Target, the addiction module antitoxin RelB from Wolbachia: MGYDIIYSKRVLEEDFLALPQTIRSRVRRAVDSRLATNPKAIGKALSHEFKGYFRIRVSDYRVIYRINYLKHTVTITAMGHRKDIYERSPK

Starting nanobody (VHH): EVQLVESGGGLVQPGGSLRLSCAASGFPNFRIENIGWVRRAPGKGEELVARIIPVLDSTSYADSVKGRFTISADISKNTAYLQMNSLRVEDTAVYYCAKHRTYDTYLNVTFDYWGQGTLVTVSS

Predicted structure:
């Protein structure tokens, strides 16, 4: 029993398409294989203004997410380059 | 106004093929939608057969159809397709095109728009 992956509207409209094309497929695979099975153990918990969020790394890019343990869902809330991704509000 | 219109259903022999189309209109941004095919057969509940998010090319399939059915989308035509190969009598159903809502922190819905359905009958 794994986790269902949900993408936020902003990720689908903006963040994913802003990734380099070679990074897009790697991000999809990382989300499908790593986050769907054990999202808490695989990612790093974030702190301060990002408390309650997690991230995984794909090259110089980051995928930010939240976990709903009751519904077994992972919501992808942001994707972007490590230099930029933490400059915007997690919400 | 959002509409989903299915086509391509019909009568086919076991082992045959059909291609269903789902023409979408009224979506401001079809490429981000989570479009699925749900089938309903007499005496059985609803089964999500396949789904796609076009912008990600992200697909999932029910175990009952893996290897036989392929979902795809043509973003330029706002259309999703279900290619059904190696059809079996148990694939007989009304097939509906439906739209998931993308989950976010404020909303949690499964399907919020449905087509009228197209009948697929697999019989010798």

The site on RelB has a helical part (Lys9, Leu12, Glu13, Phe16, Leu17, Arg28) and a strand part (Asp4 to Tyr7, plus Thr73), joined by Ser8 in a loop. At the start, the nanobody's Ile32 in CDR1 rests against RelB Lys9, Leu12 and Glu13. In CDR2, Val55 and Leu56 cover hydrophobic target residues, and Leu56 and Asp57 make backbone hydrogen bonds to RelB Arg28.

Computation, rather than measurement, supplies every structure here and every verdict on whether a mutation strengthens, weakens or maintains binding. Numbering is sequential along each chain, without an antibody scheme. Target residues are marked RelB, and all others are the nanobody's.

## Mutant 1: Asn29

The mutation p.Asn29Met replaces a CDR1 residue that grazes RelB Glu13. It is predicted to be highly damaging. No reliable binding mode emerges, and so faint an original contact does not explain the loss.

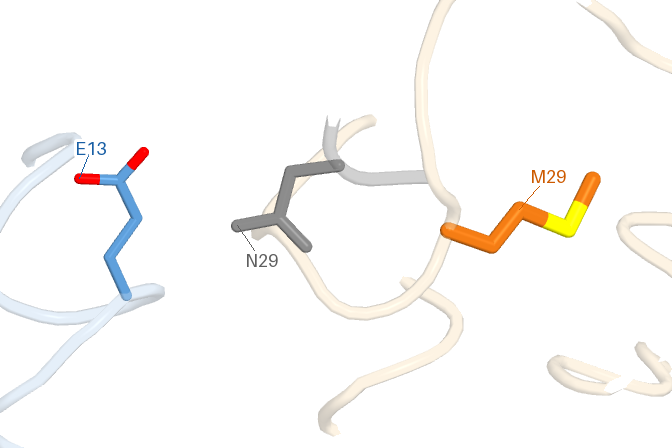
The p.Asn29Met mutant overlaid on the earlier pose near RelB Glu13, with the old side chain gray, the new one orange and target residues blue. Each close-up shows one of several predicted models, with close polar atoms joined by dashes; the text follows the consensus of the predictions, so the two can differ.

## Mutant 2: Ser58

In CDR2, p.Ser58Trp enlarges a residue that lightly touches RelB Arg28. The mutant ranks worse. Tryptophan only brushes RelB Asp32, which suggests added bulk with little useful burial.

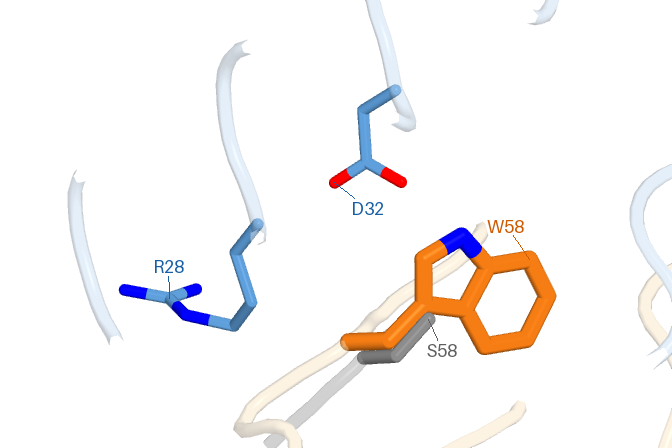
The p.Ser58Trp mutation with RelB Arg28 and Asp32.

## Mutant 3: Tyr106 and Asn108

Here p.Tyr106Trp and p.Asn108Val alter two CDR3 residues with no consistent target contact. The modelled interaction gets weaker. Trp106 just reaches RelB Asp4, and Val108 finds no partner. Less polar side chains may suit this acidic spot poorly, though neither mutation is tested alone.

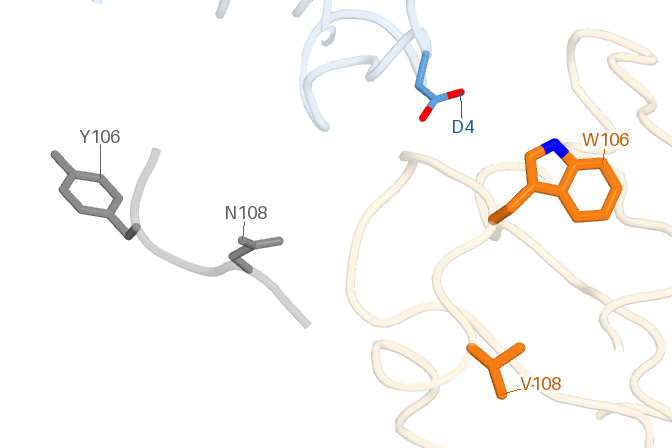
The p.Tyr106Trp and p.Asn108Val mutations near RelB Asp4, with the old binder overlaid on the new pose.

## Mutant 4: Asn29 and Leu56

This mutant pairs p.Asn29Ile, beside RelB Glu13, with p.Leu56Ile, where leucine nestles against RelB Tyr7, Leu12 and Phe16. It ranks far worse and cannot be placed reliably. Isoleucine branches closer to the backbone and may fit that patch badly, but losing Asn29 could also be responsible.

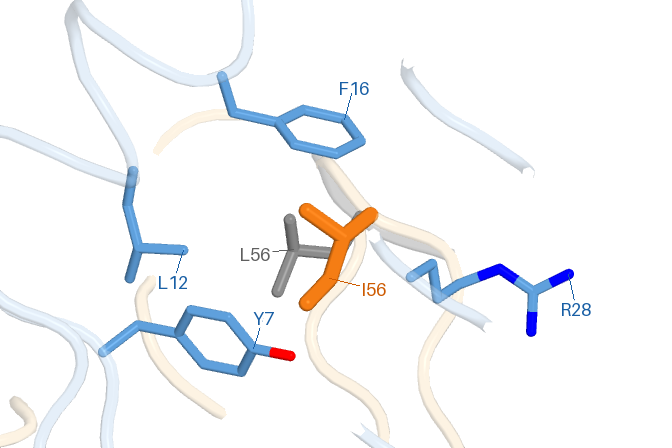
The p.Leu56Ile mutation with RelB Tyr7, Leu12, Phe16 and Arg28.

## Mutant 5: Val55 and Ser58

The CDR2 mutations p.Val55Trp and p.Ser58Glu replace a valine lying against RelB Leu17 and the serine near RelB Arg28. The pair is predicted to be severely damaging, leaving the complex poorly defined. Either the large indole or the added charge could be at fault.

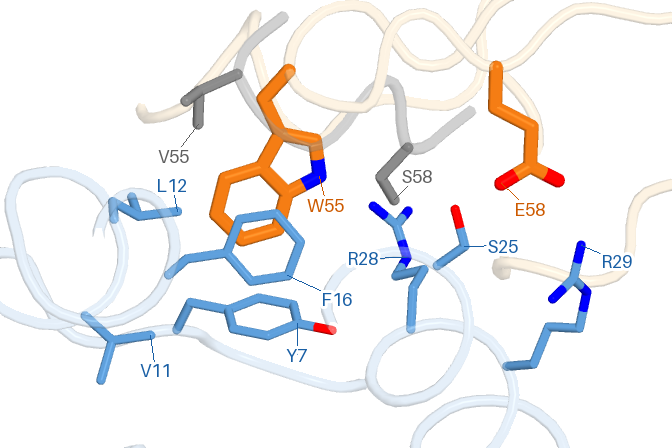
The p.Val55Trp and p.Ser58Glu mutations amid RelB residues including Tyr7, Leu12, Phe16 and Arg28.

## Mutant 6: Asp57, Ser58 and Tyr103

Together, p.Asp57Glu, p.Ser58Asn and p.Tyr103Val change two neighbours of RelB Arg28 and a CDR3 tyrosine that skims RelB Ile6 and Tyr7. The modelled interaction gets much weaker. With no dependable structure, the three effects cannot be separated.

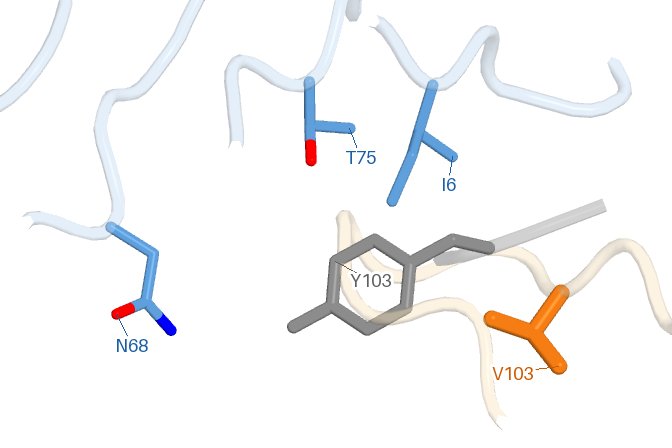
The p.Tyr103Val mutation overlaid on the earlier pose, with RelB Ile6, Asn68 and Thr75.

## Mutant 7: Ser58 and Tyr103

Next, p.Ser58Glu accompanies p.Tyr103Phe, at the light contacts with RelB Arg28 and with RelB Ile6 and Tyr7, respectively. The mutant ranks far worse, and its placement is uncertain. Glu58 also appears in mutant 5, making it a suspect, but the lost tyrosine hydroxyl may matter too.

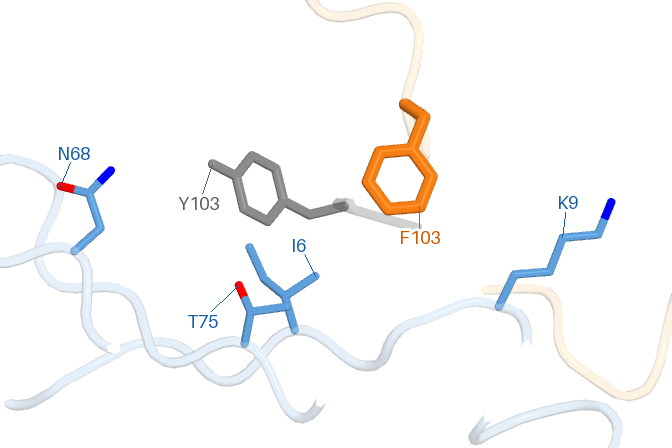
The p.Tyr103Phe mutation overlaid on the earlier pose, with RelB Ile6, Lys9, Asn68 and Thr75.

## Mutant 8: Ser58

On its own, p.Ser58Tyr replaces the serine bordering RelB Arg28. It is predicted to be damaging, even though the ring settles against RelB Asp32. As with tryptophan, an aromatic group seems a poor partner for that carboxylate.

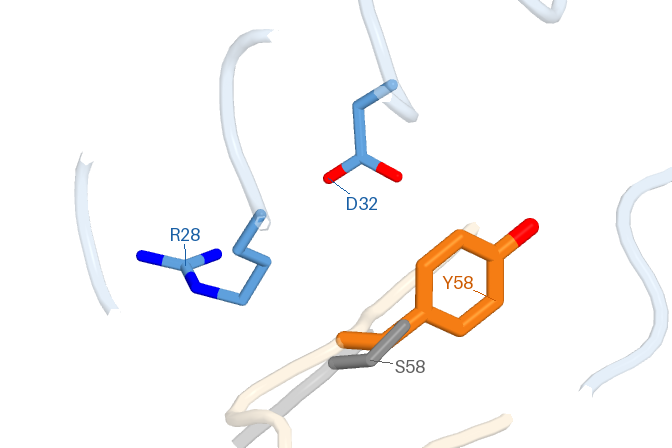
The p.Ser58Tyr mutation with RelB Arg28 and Asp32.

## Mutant 9: Leu56, Ser58 and Thr102

This mutant combines p.Leu56Asp, p.Ser58Gln and p.Thr102Gly. Leu56 covers the hydrophobic patch, Ser58 grazes RelB Arg28, and Thr102 in CDR3 has no regular partner. The modelled interaction weakens sharply, with no trustworthy geometry. Putting a charge against nonpolar residues is a plausible cause, though not an isolated one.

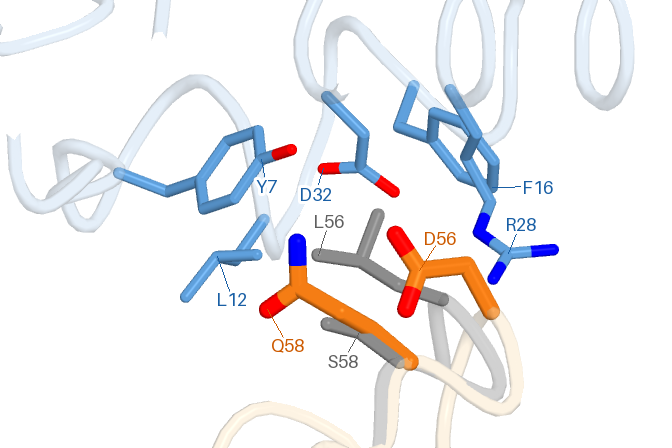
The p.Leu56Asp and p.Ser58Gln mutations overlaid on the earlier pose, with RelB Tyr7, Leu12, Phe16, Arg28 and Asp32.

## Mutant 10: Tyr106

With p.Tyr106Phe, a residue lacking stable target contact loses its hydroxyl. This is predicted to be tolerated, ranking about level. The ring now lies against RelB Asp4 and Ile6 without evident benefit, and the starting nanobody remains the working design.

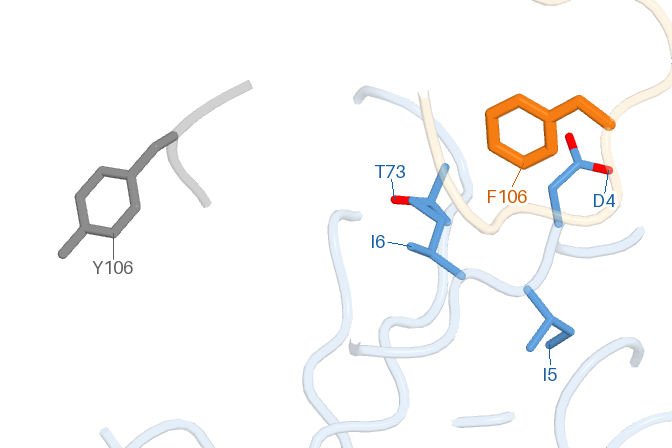
The p.Tyr106Phe mutation with RelB Asp4, Ile5, Ile6 and Thr73, the old binder overlaid on the new pose.

## Mutant 11: Leu56, Thr105 and Asn108

Here p.Leu56Trp enlarges the residue facing RelB Tyr7, Leu12 and Phe16, while p.Thr105Gln and p.Asn108Tyr alter unengaged CDR3 positions. The mutant ranks far worse and yields no convincing complex. Tryptophan may overfill the leucine's space, although the other mutations could contribute.

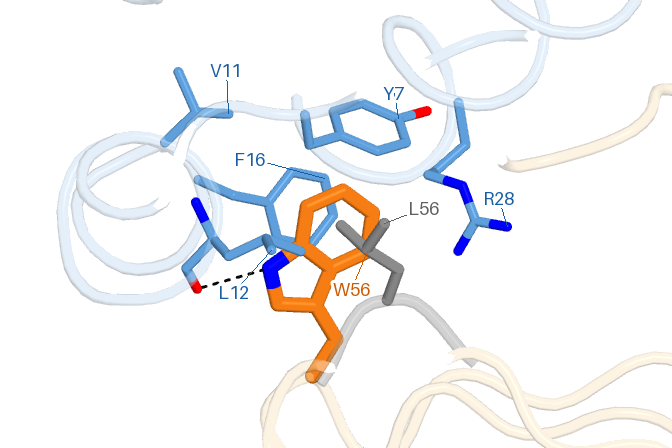
The p.Leu56Trp mutation with RelB Tyr7, Val11, Leu12, Phe16 and Arg28.

## Mutant 12: Thr102 and Asp104

The mutations p.Thr102Asp and p.Asp104Arg rearrange charge at two CDR3 positions without lasting target contacts. They are predicted to be advantageous, and both enter the working design. Arg104 leans on RelB Ile6, Asp102 has no consistent partner, and Ile53 in CDR2 gains contact with RelB Leu12. Arginine's reach and charge may suit a strand carrying RelB Asp4, but the credit belongs to the pair.

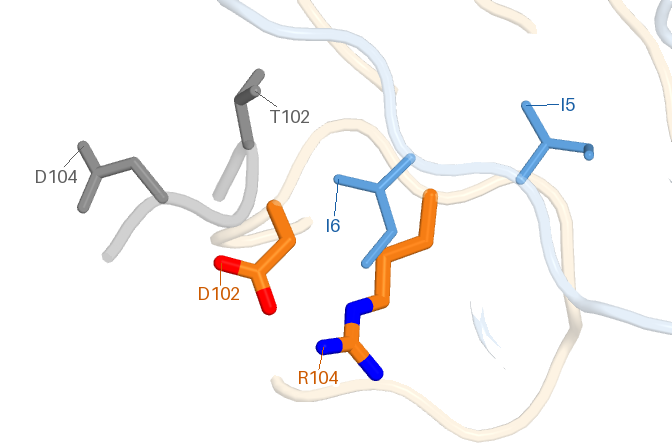
The p.Asp104Arg and p.Thr102Asp mutations with RelB Ile5 and Ile6, the old binder overlaid on the new pose.

## Mutant 13: Glu33 and Ser58

In the new working design, p.Glu33Gln in CDR1 and p.Ser58Asp both affect residues that do not regularly touch RelB. The modelled interaction gets far weaker, and no clear binding mode remains. Direct contacts do not explain this.

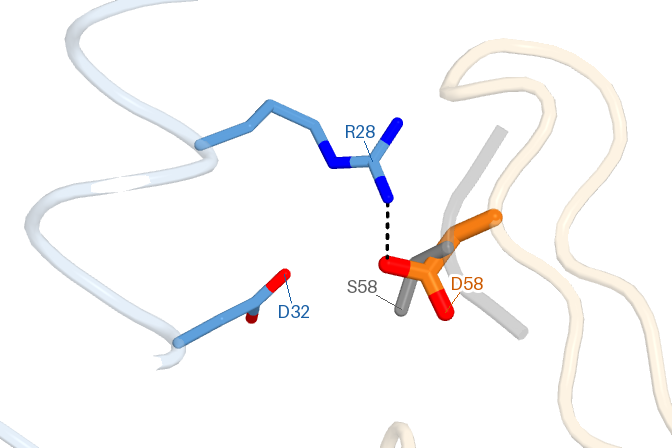
The p.Ser58Asp mutation with RelB Arg28 and Asp32.

## Mutant 14: Tyr106

The single mutation p.Tyr106Ser removes a ring that by now rests on RelB Asp4. The mutant ranks far better and becomes the working design. Ser106 hydrogen-bonds to RelB Asp4, and Arg104 gains a salt bridge to the same carboxylate. Thr105 loses a hydrogen bond to the backbone of RelB Ile5 but gains packing against RelB Tyr7. Since phenylalanine was neutral earlier, the likely advantage is a small polar side chain that engages the acid while leaving room for arginine.

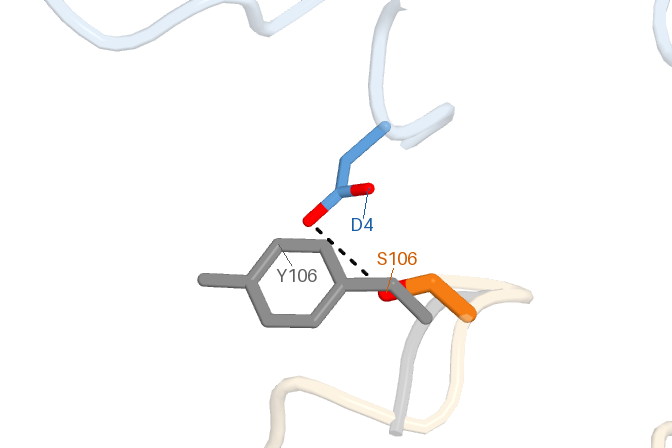
The p.Tyr106Ser mutation with RelB Asp4.

## Mutant 15: Ile53, Val55 and Arg104

This mutant carries p.Ile53Met, p.Val55Tyr and p.Arg104Asn. Ile53 touches RelB Leu12, Val55 touches RelB Leu17, and Arg104 engages RelB Asp4 and Ile6. The combination is predicted to be highly damaging.

Met53 shifts to RelB Tyr7, while Tyr55 meets RelB Phe16 and Leu17 and hydrogen-bonds to RelB Arg24. Asn104 still touches RelB Ile6, but the salt bridge and Ser106's bond to RelB Asp4 both disappear. Those losses probably outweigh the new contacts.

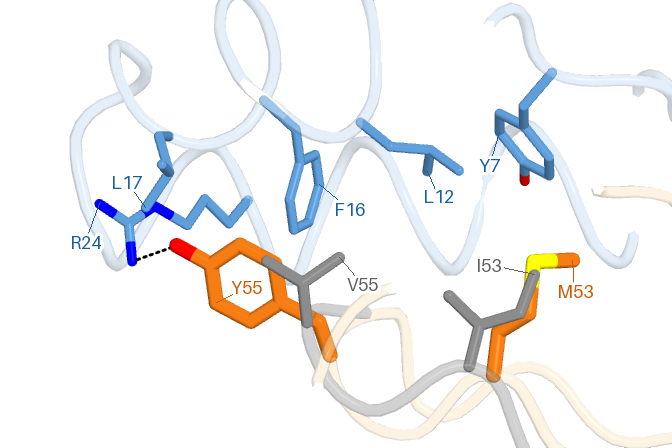
The p.Val55Tyr and p.Ile53Met mutations with RelB Tyr7, Leu12, Phe16, Leu17 and Arg24.

## Mutant 16: Leu56, Tyr103 and Thr105

Here p.Leu56Arg, at the hydrophobic patch, joins p.Tyr103Leu and p.Thr105Ile. Tyr103 now pairs backbone to backbone with RelB Tyr7 and lies against RelB Tyr7, Lys9 and Leu12. Thr105 pairs similarly with RelB Ile5 and touches RelB Tyr7. The mutant ranks far worse, without a credible bound arrangement. Charge on the patch, disturbed strand pairing or both may be responsible.

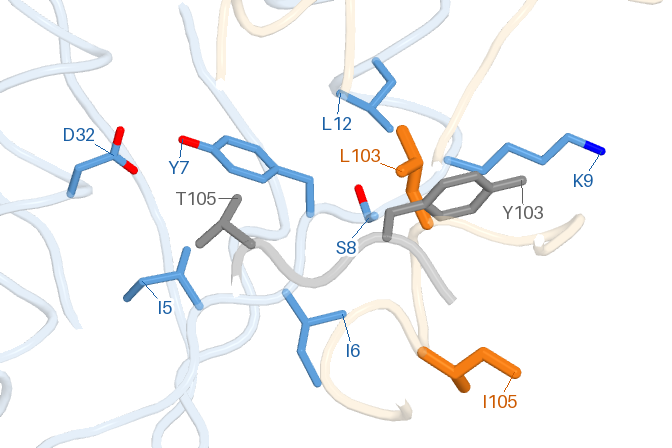
The p.Tyr103Leu and p.Thr105Ile mutations overlaid on the earlier pose, with RelB residues including Ile5, Tyr7, Lys9 and Leu12.

## Mutant 17: Asn29 and Ser106

The mutations p.Asn29His and p.Ser106Glu change a marginal contact with RelB Glu13 and a hydrogen bond to RelB Asp4. The modelled interaction gets much weaker. His29 remains marginal, while Glu106 brings negative charge against RelB Asp4 and the Arg104 salt bridge is lost. Repulsion is a likely cause, though replacing Asn29 may add to it.

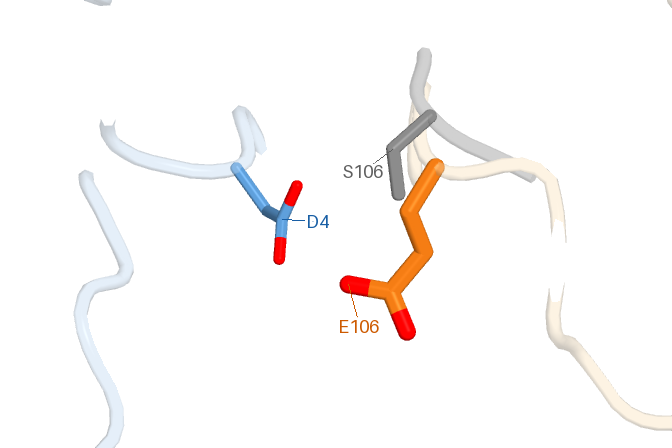
The p.Ser106Glu mutation with RelB Asp4.

## Mutant 18: Arg31, His100 and Asn108

This mutant combines p.Arg31Tyr in CDR1 with p.His100Ala and p.Asn108Ser in CDR3. Arg31 lies against RelB Leu17, His100 has no stable partner, and Asn108 just reaches RelB Asp4. The modelled interaction gets stronger, and all three join the working design.

Tyr31 only brushes RelB Leu12, Glu13 and Leu17, and Ala100 stays unengaged. Ser108 hydrogen-bonds to RelB Asp4, Arg104 adds packing there, and Asn29 gains a hydrogen bond to RelB Glu13. Fuller pairing of these two acids may explain the gain, which cannot be assigned to one mutation.

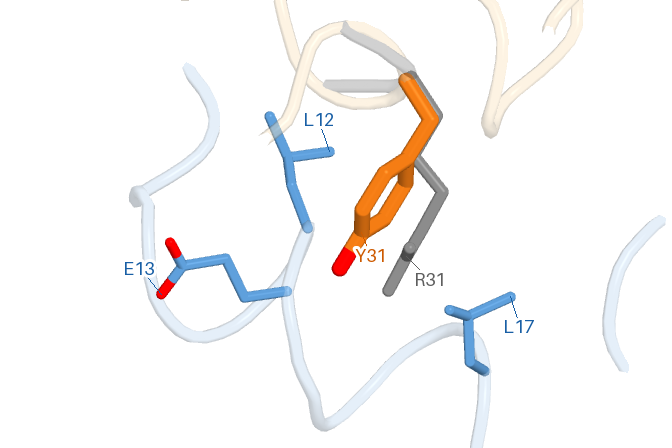
The p.Arg31Tyr mutation with RelB Leu12, Glu13 and Leu17.

## Mutant 19: Asp102 and Thr105

With p.Asp102Tyr and p.Thr105Phe, rings replace an aspartate now resting on RelB Ile6 and the threonine engaging RelB Ile5 and Tyr7. The mutant ranks far worse. Tyr102 loses steady contact, and Phe105 touches RelB Ile5 and Tyr7 without the backbone bond. Ile53 also loses RelB Leu12, Tyr103 its packing against RelB Tyr7, and Ser108 its bond to RelB Asp4. The added bulk may push CDR3 out of position.

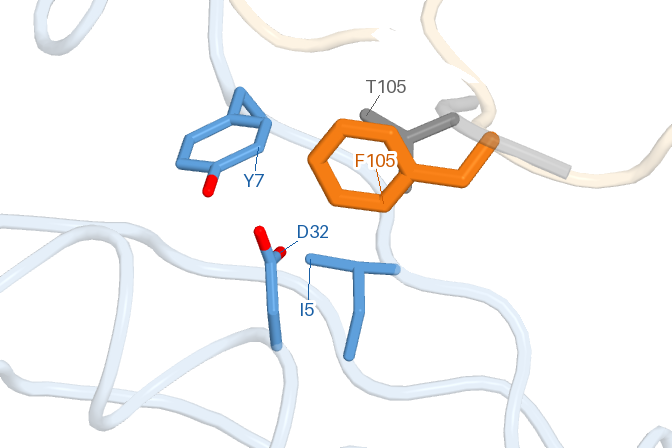
The p.Thr105Phe mutation with RelB Ile5, Tyr7 and Asp32.

## The resulting design

The best design overall is mutant 18: EVQLVESGGGLVQPGGSLRLSCAASGFPNFYIENIGWVRRAPGKGEELVARIIPVLDSTSYADSVKGRFTISADISKNTAYLQMNSLRVEDTAVYYCAKARDYRTSLSVTFDYWGQGTLVTVSS

It carries p.Arg31Tyr, p.His100Ala, p.Thr102Asp, p.Asp104Arg, p.Tyr106Ser and p.Asn108Ser. It ranks far better than the start, and its interface is predicted with confidence.

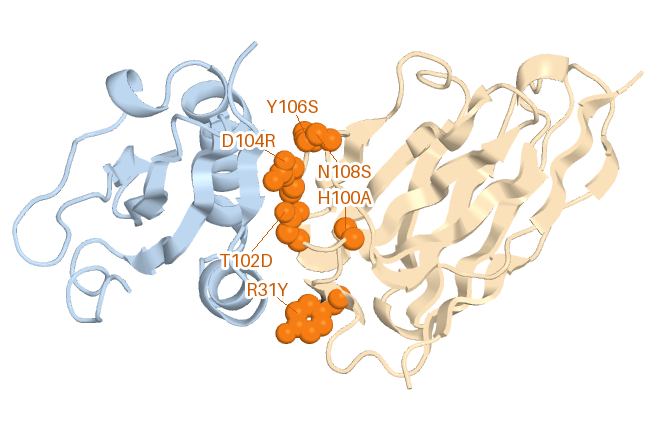
The whole final complex, with RelB pale blue, the nanobody pale orange and side chains that differ from the start as orange spheres.

The predictions favor a CDR3 that runs along the RelB strand, with backbone bonds from Tyr103 and Thr105 and with Asp102 and Arg104 against RelB Ile6. Around RelB Asp4, they favor positive charge at 104 and small hydrogen-bond donors at 106 and 108. Only Ser106 has its benefit shown in isolation. On the helical part, the preferred design keeps aliphatic side chains at Ile32, Ile53, Val55 and Leu56 around RelB Leu12, with polar Asn29 facing RelB Glu13.

Single mutations argue against methionine at 29 and aromatic rings at 58, and no mutant replacing Ser58 holds its rank. Combined mutations warn, less specifically, against charge or altered shape at 56, large rings at 55, 102 and 105, replacing Tyr103 or Arg104, and placing an acid beside RelB Asp4.